User: The target is a thioredoxin from Clostridia: MTPVTITKENFAELVERAEKPVLVDFWAPWCVYCRRIGPAVDQIAQQYDGQLVVGKVNIDEQPELEERFQVDTIPTLLLFRNGQAGEPLIAPGSKAQIVDWAGL
The starting design is a 70-residue minibinder: SVIERIAEKFARKIDEDPAEAFEEALNDFSMELIRVRRRGGSGREELLRELAEQRRELRRLQREWRRRNQ

Backbone model:
């Protein structure tokens, strides 16, 4: 399963009302480190399909979501459970760090 | 300082290619934030706050610039 594209228009359905945890990756096309960690996020979407949903927010297109969640640094990952985000993971260095942080 | 170097590069480029100037400076701040977090050391928390503040302001200016120049 590839990550889903999250927007201000679909956030409520895809994240707030989701029955499974949702791992959200805040990124931008110009962000070098975001592109480096992107494959790890993609691998997690595939490996843990059925256990969680992985989505991506392009902050260039979604400034309202960037502001709402106070995303000051990218990449920033948030894990939503029952529509509520936990502690952010900022600029992870590896897939293993993401897996550990998410409790997977 | 690293903040001064980023600001000087931004200033040289902002009039020629504003979109690229914002993107380069934001990447430079992001890379420095990551580097400082990983390195540790005395004064790390204050430097992280300063870098984050500068990046946040630059991001606000980038968004404002984009709205005007869609």
């Amino acid at each position: 399963m590839t990550p889903v594209t999250i927007t201000k228009e679909n956030f409520a359905e895809l994240v707030e009302r989701a029955e499974k945890p949702v791992l959200v990756d805040f990124w931008a096309p110009w962000c070098v480190y975001c592109r480096r960690i992107g494959p790890a996020v993609d691998q997690i979407a595939q490996q843990y399909d059925g256990q969680l949903v992985v989505g991506k927010v392009n902050i260039d297109e979604q400034p309202e979501l960037e502001e709402r969640f106070q995303v000051d640094t990218i990449p920033t990952l948030l894990l939503f459970r029952n529509g509520q985000a936990g502690e952010p993971l900022i600029a992870p260095g590896s897939k293993a760090q993401i897996v550990d942080w998410a409790g997977l | 300082s690293v903040i001064e170097r980023i600001a000087e590069k931004f200033a040289r480029k902002i009039d020629e290619d504003p979109a690229e100037a914002f993107e380069e400076a934001l990447n430079d701040f992001s890379m420095e934030l990551i580097r400082v977090r990983r390195r540790g050391g005395s004064g790390r928390e204050e430097l992280l706050r300063e870098l984050a503040e500068q990046r946040r302001e630059l991001r606000r200016l980038q968004r404002e610039w984009r709205r005007r120049n869609q």
Where do they meet?

Model: The binder's second helix lies against target W30, V32, Y33, I90 and A91. Its third helix faces target I59, P63 and the acidic D60, E66 and D72. All structures and binding effects here are computed, and only experiments could confirm them. Each candidate is compared with the template, the best design so far.

User: What happens with E23H and R38L?

Model: Binder E23 rests against target W30, and R38 hydrogen-bonds to target Y33. The pair has no net predicted effect. H23 keeps the tryptophan contact while L38 finds no steady partner, suggesting the Y33 bond is dispensable here.

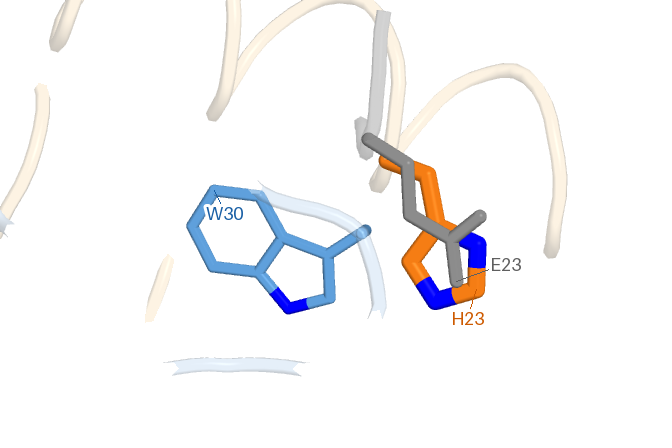
E23H beside target W30, with the old side chain gray, the new one orange and target residues blue. Here and below, any dashes link polar atoms that lie close in one sampled model; the discussion ignores those that don't recur across predictions.

User: And R66N?

Model: Binder R66 forms a salt bridge with target D60. The mutation is computed to be neutral. The shorter, uncharged asparagine loses that bridge, which probably contributes little.

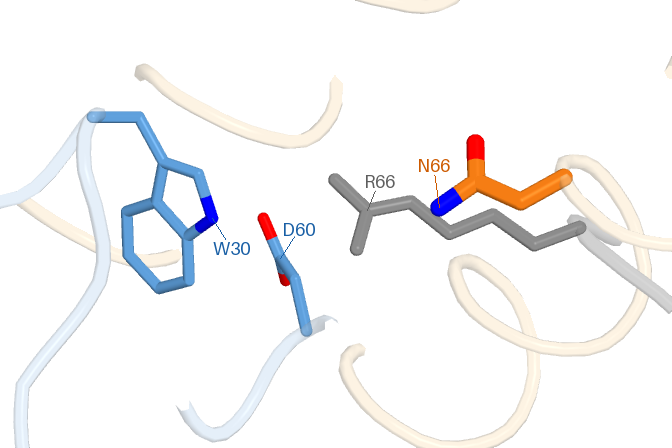
R66N with target W30 and D60.

User: What about R38K with R55K?

Model: Binder R38 bonds to target Y33, and R55 to the backbone of target D72. This candidate performs on a par with the template in silico. Both charges remain, but its placement is too uncertain to say whether the lysines replace those bonds.

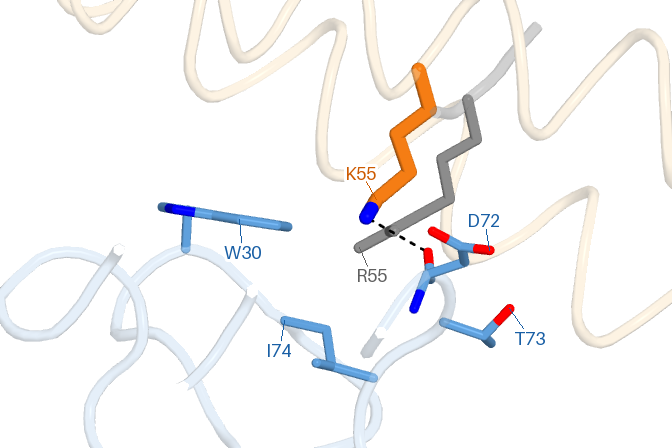
R55K with target W30, D72, T73 and I74.

User: How do R55A and R59M fare?

Model: Binder R55 has that D72 backbone bond, while R59 touches target I59, bonds to its backbone and pairs with target D60 and E66. The predicted effect is negative, and no reliable pose emerges. Removing polar, charged groups from an acidic patch may explain it, though either mutation could be responsible.

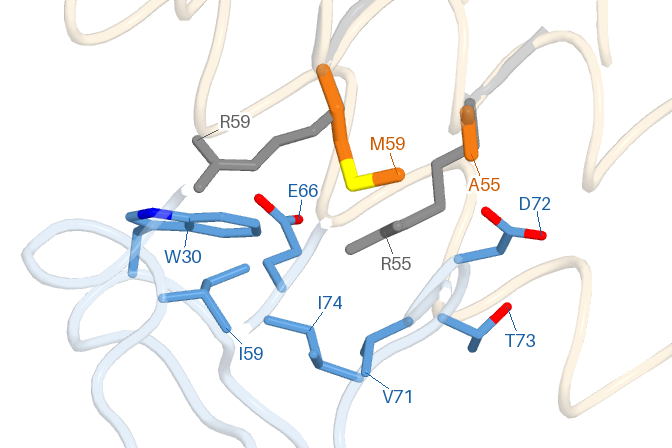
R59M and R55A overlaid on the template's pose, with target W30, I59, E66 and V71 through I74.

User: What does S30N do?

Model: Binder S30, in the second helix, only grazes target I74. The mutation is computed to be strongly favorable, and this candidate becomes the template. N30 nestles against target W30 and I74 and hydrogen-bonds to the I74 backbone. Its amide reaches farther than serine's hydroxyl, probably anchoring the helix to an exposed piece of main chain.

Binder R37 also gains contact and a hydrogen bond with target T73. Meanwhile, binder N27 loses its bond to the target W30 backbone, R59 its packing against target I59, and R63 its bridge to target E66.

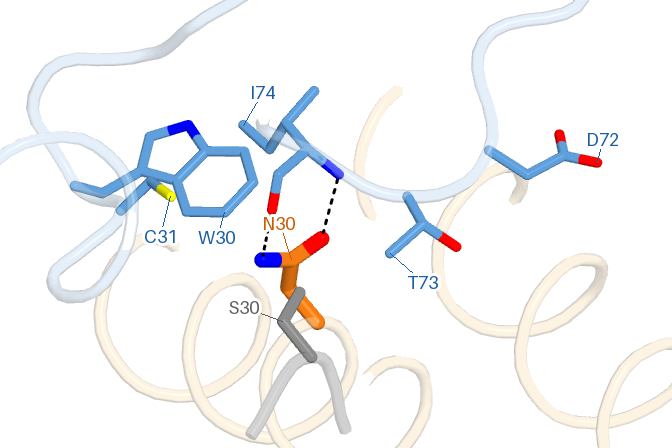
S30N with target W30, C31, D72, T73 and I74.

User: What about E23L and I34K?

Model: Binder E23 touches target W30, and I34 sits against target Y33 and A91. The candidate underperforms badly in silico, with no dependable pose. A charged lysine plausibly suits that nonpolar spot poorly, but E23L may share the blame.

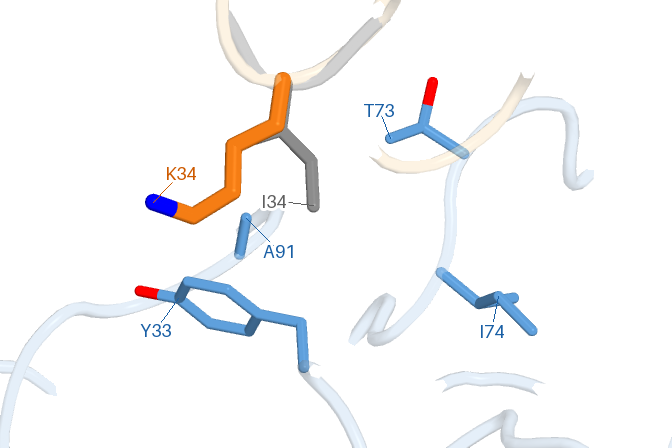
I34K overlaid on the template's pose, with target Y33, T73, I74 and A91.

User: And L33Y?

Model: Binder L33 leans on target T73. The predicted effect is negligible. The tyrosine reaches both target D72 and T73, and binder N30 gains a bond to T73, but R37 loses its hold on that threonine. These shifts may cancel out.

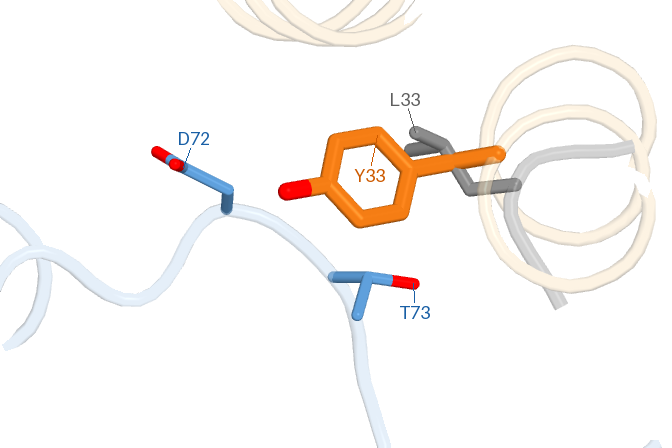
L33Y with target D72 and T73.

User: What comes of L26W with R37V?

Model: Binder L26 lies against target W30, while R37 bonds to target T73 and touches it and I90. Together the mutations are computed to be highly unfavorable, and the pose is uncertain. A bulky indole might crowd the target tryptophan, and valine can neither reach nor bond as arginine does.

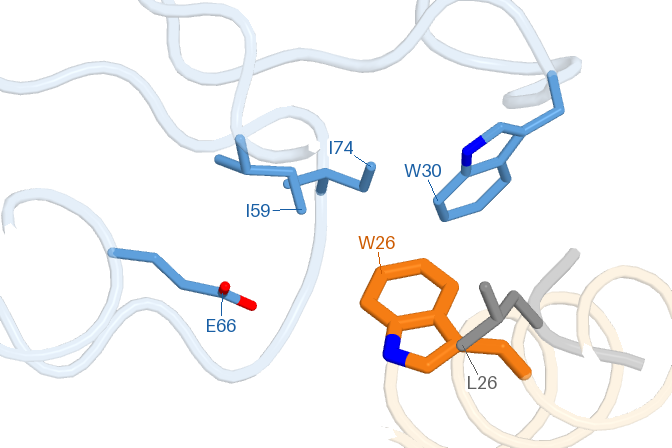
L26W with target W30, I59, E66 and I74.

User: And L26I with R59Y?

Model: Binder L26 contacts target W30, and R59 engages the target's I59 backbone, D60 and E66. The predicted effect is strongly negative, with no trustworthy placement. Isoleucine's branching near the backbone or tyrosine's rigid ring could be a poor fit, but their effects cannot be separated.

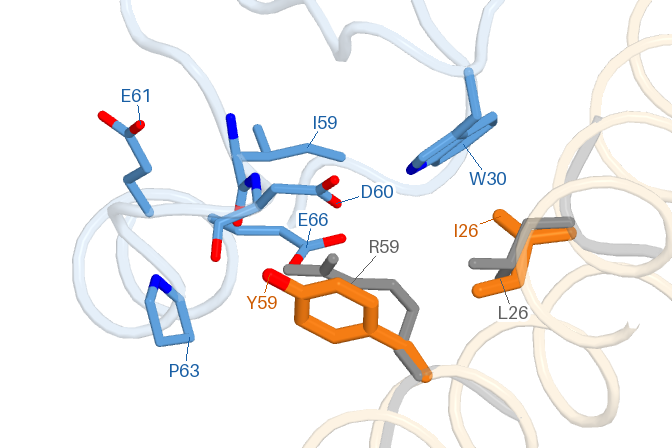
R59Y and L26I overlaid on the template's pose, with target W30, I59, D60, E61, P63 and E66.

User: How about R56K and Q62K?

Model: In the third helix, R56 forms a salt bridge with target D72, and Q62 just brushes target D60. The candidate outperforms the template in silico and replaces it. K62 bridges to D60, while K56 has no steady contact. Binder R37 now pairs with D72, R55 packs against it, and R59 regains its packing with target I59. An added positive charge facing an acidic surface may help, though neither mutation is isolated.

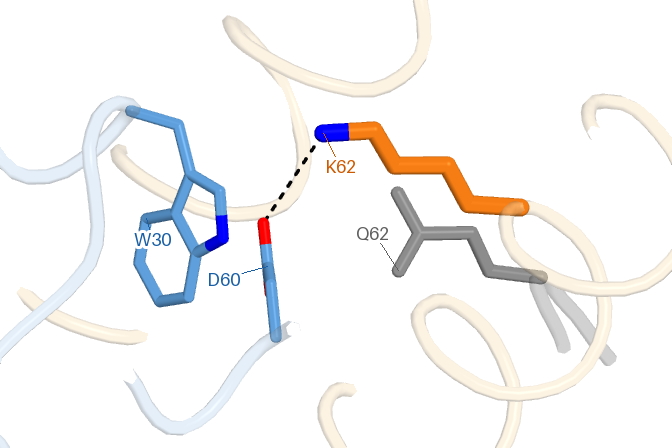
Q62K with target W30 and D60.

User: What happens with N30A and I34F?

Model: Binder N30 contacts target W30 and I74 and bonds to the I74 backbone. Binder I34 touches target Y33 and A91. This pair is computed to be very unfavorable, and no clear pose results. Alanine cannot make the side-chain bond, which fits the earlier gain from S30N, although phenylalanine may also be too large.

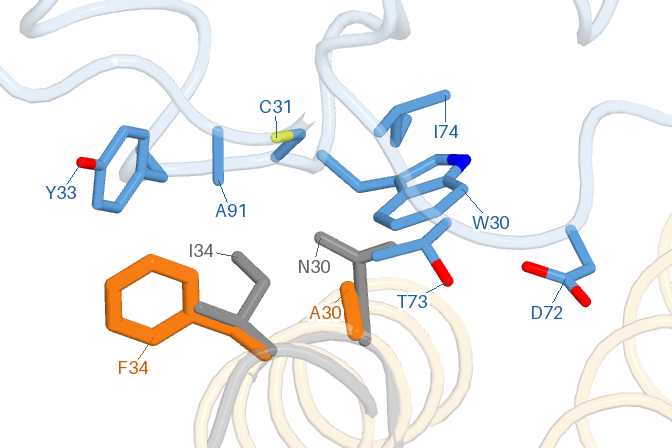
I34F and N30A overlaid on the template's pose, with target W30, C31, Y33, D72, T73, I74 and A91.

User: And A52M?

Model: Binder A52, in the third helix, sits against target D72. The candidate underperforms in silico. Methionine touches the same residue, so the contacts do not explain the drop. A long nonpolar chain may be awkward beside a carboxylate.

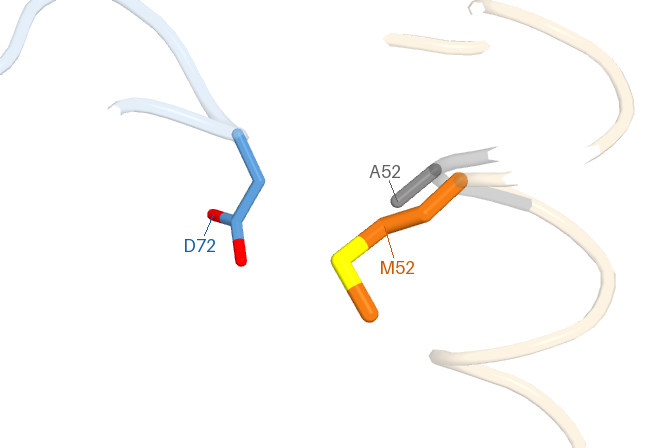
A52M with target D72.

User: What do L26M and R59Q do?

Model: Binder L26 rests on target W30. Binder R59 packs against target I59, bonds to its backbone and bridges to D60 and E66. The predicted effect is positive, so both mutations enter the template. M26 stays on the tryptophan, and Q59 hydrogen-bonds to the I59 backbone and E66. Binder R63 gains contact with target P63, while R55 stops packing against target D72.

Flexible methionine may mold better to the indole. Glutamine gives up the salt bridges, so position 59 seems to need well-placed hydrogen bonds more than charge. Neither mutation can be credited alone.

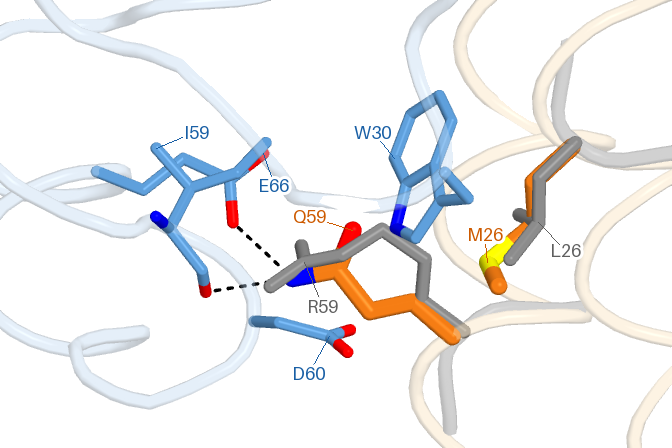
R59Q and L26M with target W30, I59, D60 and E66.

User: What about R66K?

Model: Binder R66 has no steady target contact in this template. The change is computed to be neutral. Lysine finds no partner either, again suggesting a peripheral position.

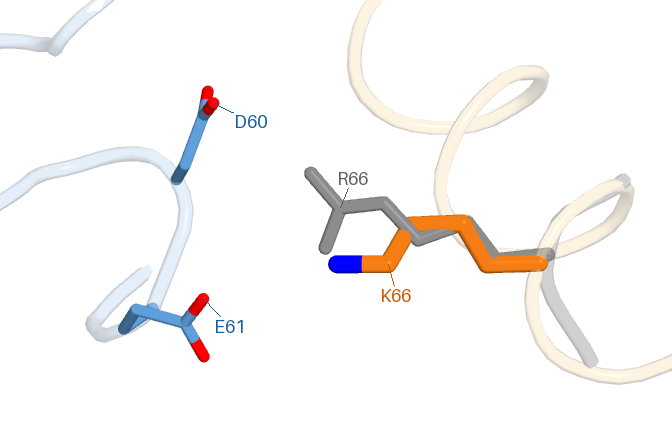
R66K with target D60 and E61.

User: And E23Q with N27H?

Model: Binder E23 touches target W30, while N27 lies against target W30 and V32 and bonds to the V32 backbone. The candidate underperforms by a wide margin in silico, and its placement is unreliable. Since position 23 accepted histidine in an earlier pair, a ring disrupting the backbone bond at 27 is the likelier cause, though that is unproven.

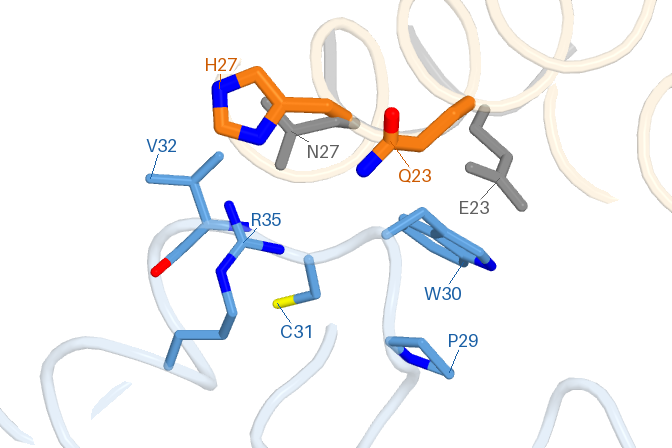
E23Q and N27H overlaid on the template's pose, with target P29, W30, C31, V32 and R35.

User: How do N27D and M31E fare?

Model: Binder N27 has those same W30 and V32 contacts, and M31 rests against target Y33. The predicted effect is about nil, so the template stays. D27 preserves the packing and backbone bond, probably because aspartate shares asparagine's shape and can accept a hydrogen bond. E31 only skims target V32, Y33 and R36.

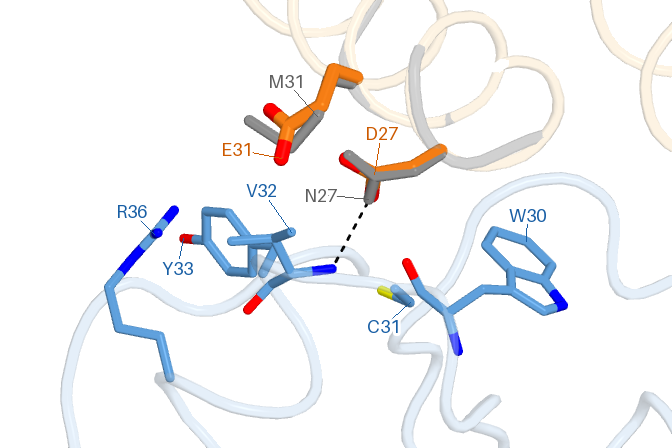
N27D and M31E with target W30, C31, V32, Y33 and R36.

User: What about R37Y and R55M?

Model: Binder R37 bonds to target T73 and touches it and I90. Binder R55 lies against target W30, bridges to E66 and bonds to the D72 backbone. The pair is computed to be unfavorable. Y37 keeps only the I90 contact, and M55 only W30. Binder K56 gains a bridge to target E66 and R63 a bond to the target I59 backbone, but these apparently fail to offset the arginines' lost polar contacts.

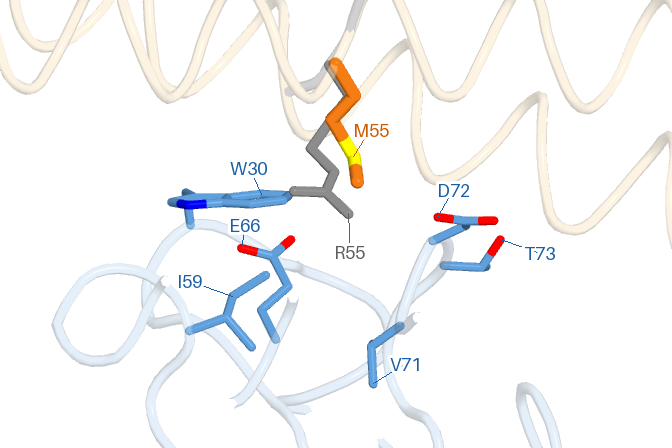
R55M with target W30, I59, E66, V71, D72 and T73.

User: Which design comes out best overall?

Model: The one carrying L26M, S30N, R56K, R59Q and Q62K: SVIERIAEKFARKIDEDPAEAFEEAMNDFNMELIRVRRRGGSGREELLRELAEQRKELQRLKREWRRRNQ
It far outperforms the start in silico, with a confidently predicted interface. In this model, binder K56 bridges to target D72 and bonds to the V71 backbone.

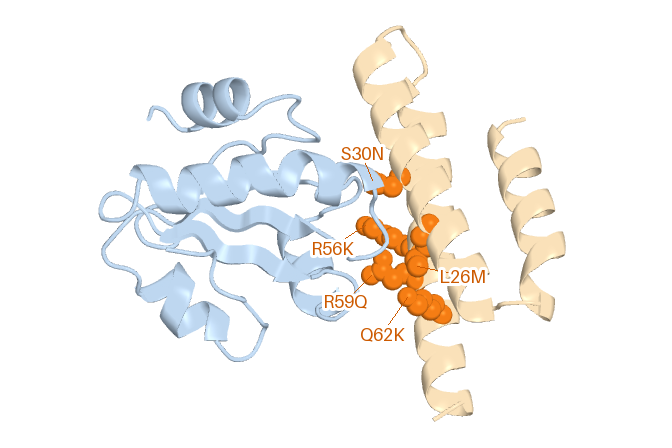
The final complex, with the target pale blue, the binder pale orange and side chains that differ from the start as orange spheres.

User: So what does this target want from a binder?

Model: The predictions favor compact polar side chains that bond to its backbone. Asparagine at binder position 30, reaching target I74, has the clearest support, along with asparagine or aspartate at 27 for target V32. They also favor methionine at 26 against target W30 and isoleucine at 34 against target Y33 and A91.

Toward target D60, E66 and D72, the best modelled arrangement uses R55, K56, Q59 and K62, with a small A52 nearby and R37 holding target T73. Binder positions 33 and 66 look tolerant, as do 23, 31 and 38 in some pairings.

The predictions argue against methionine at 52. They also discourage rings at 26, 27, 34 or 59, lysine at 34, alanine at 30, and losing the hydrogen-bonding side chains at 37, 55 or 59. Those warnings come from paired mutations, so each is tentative.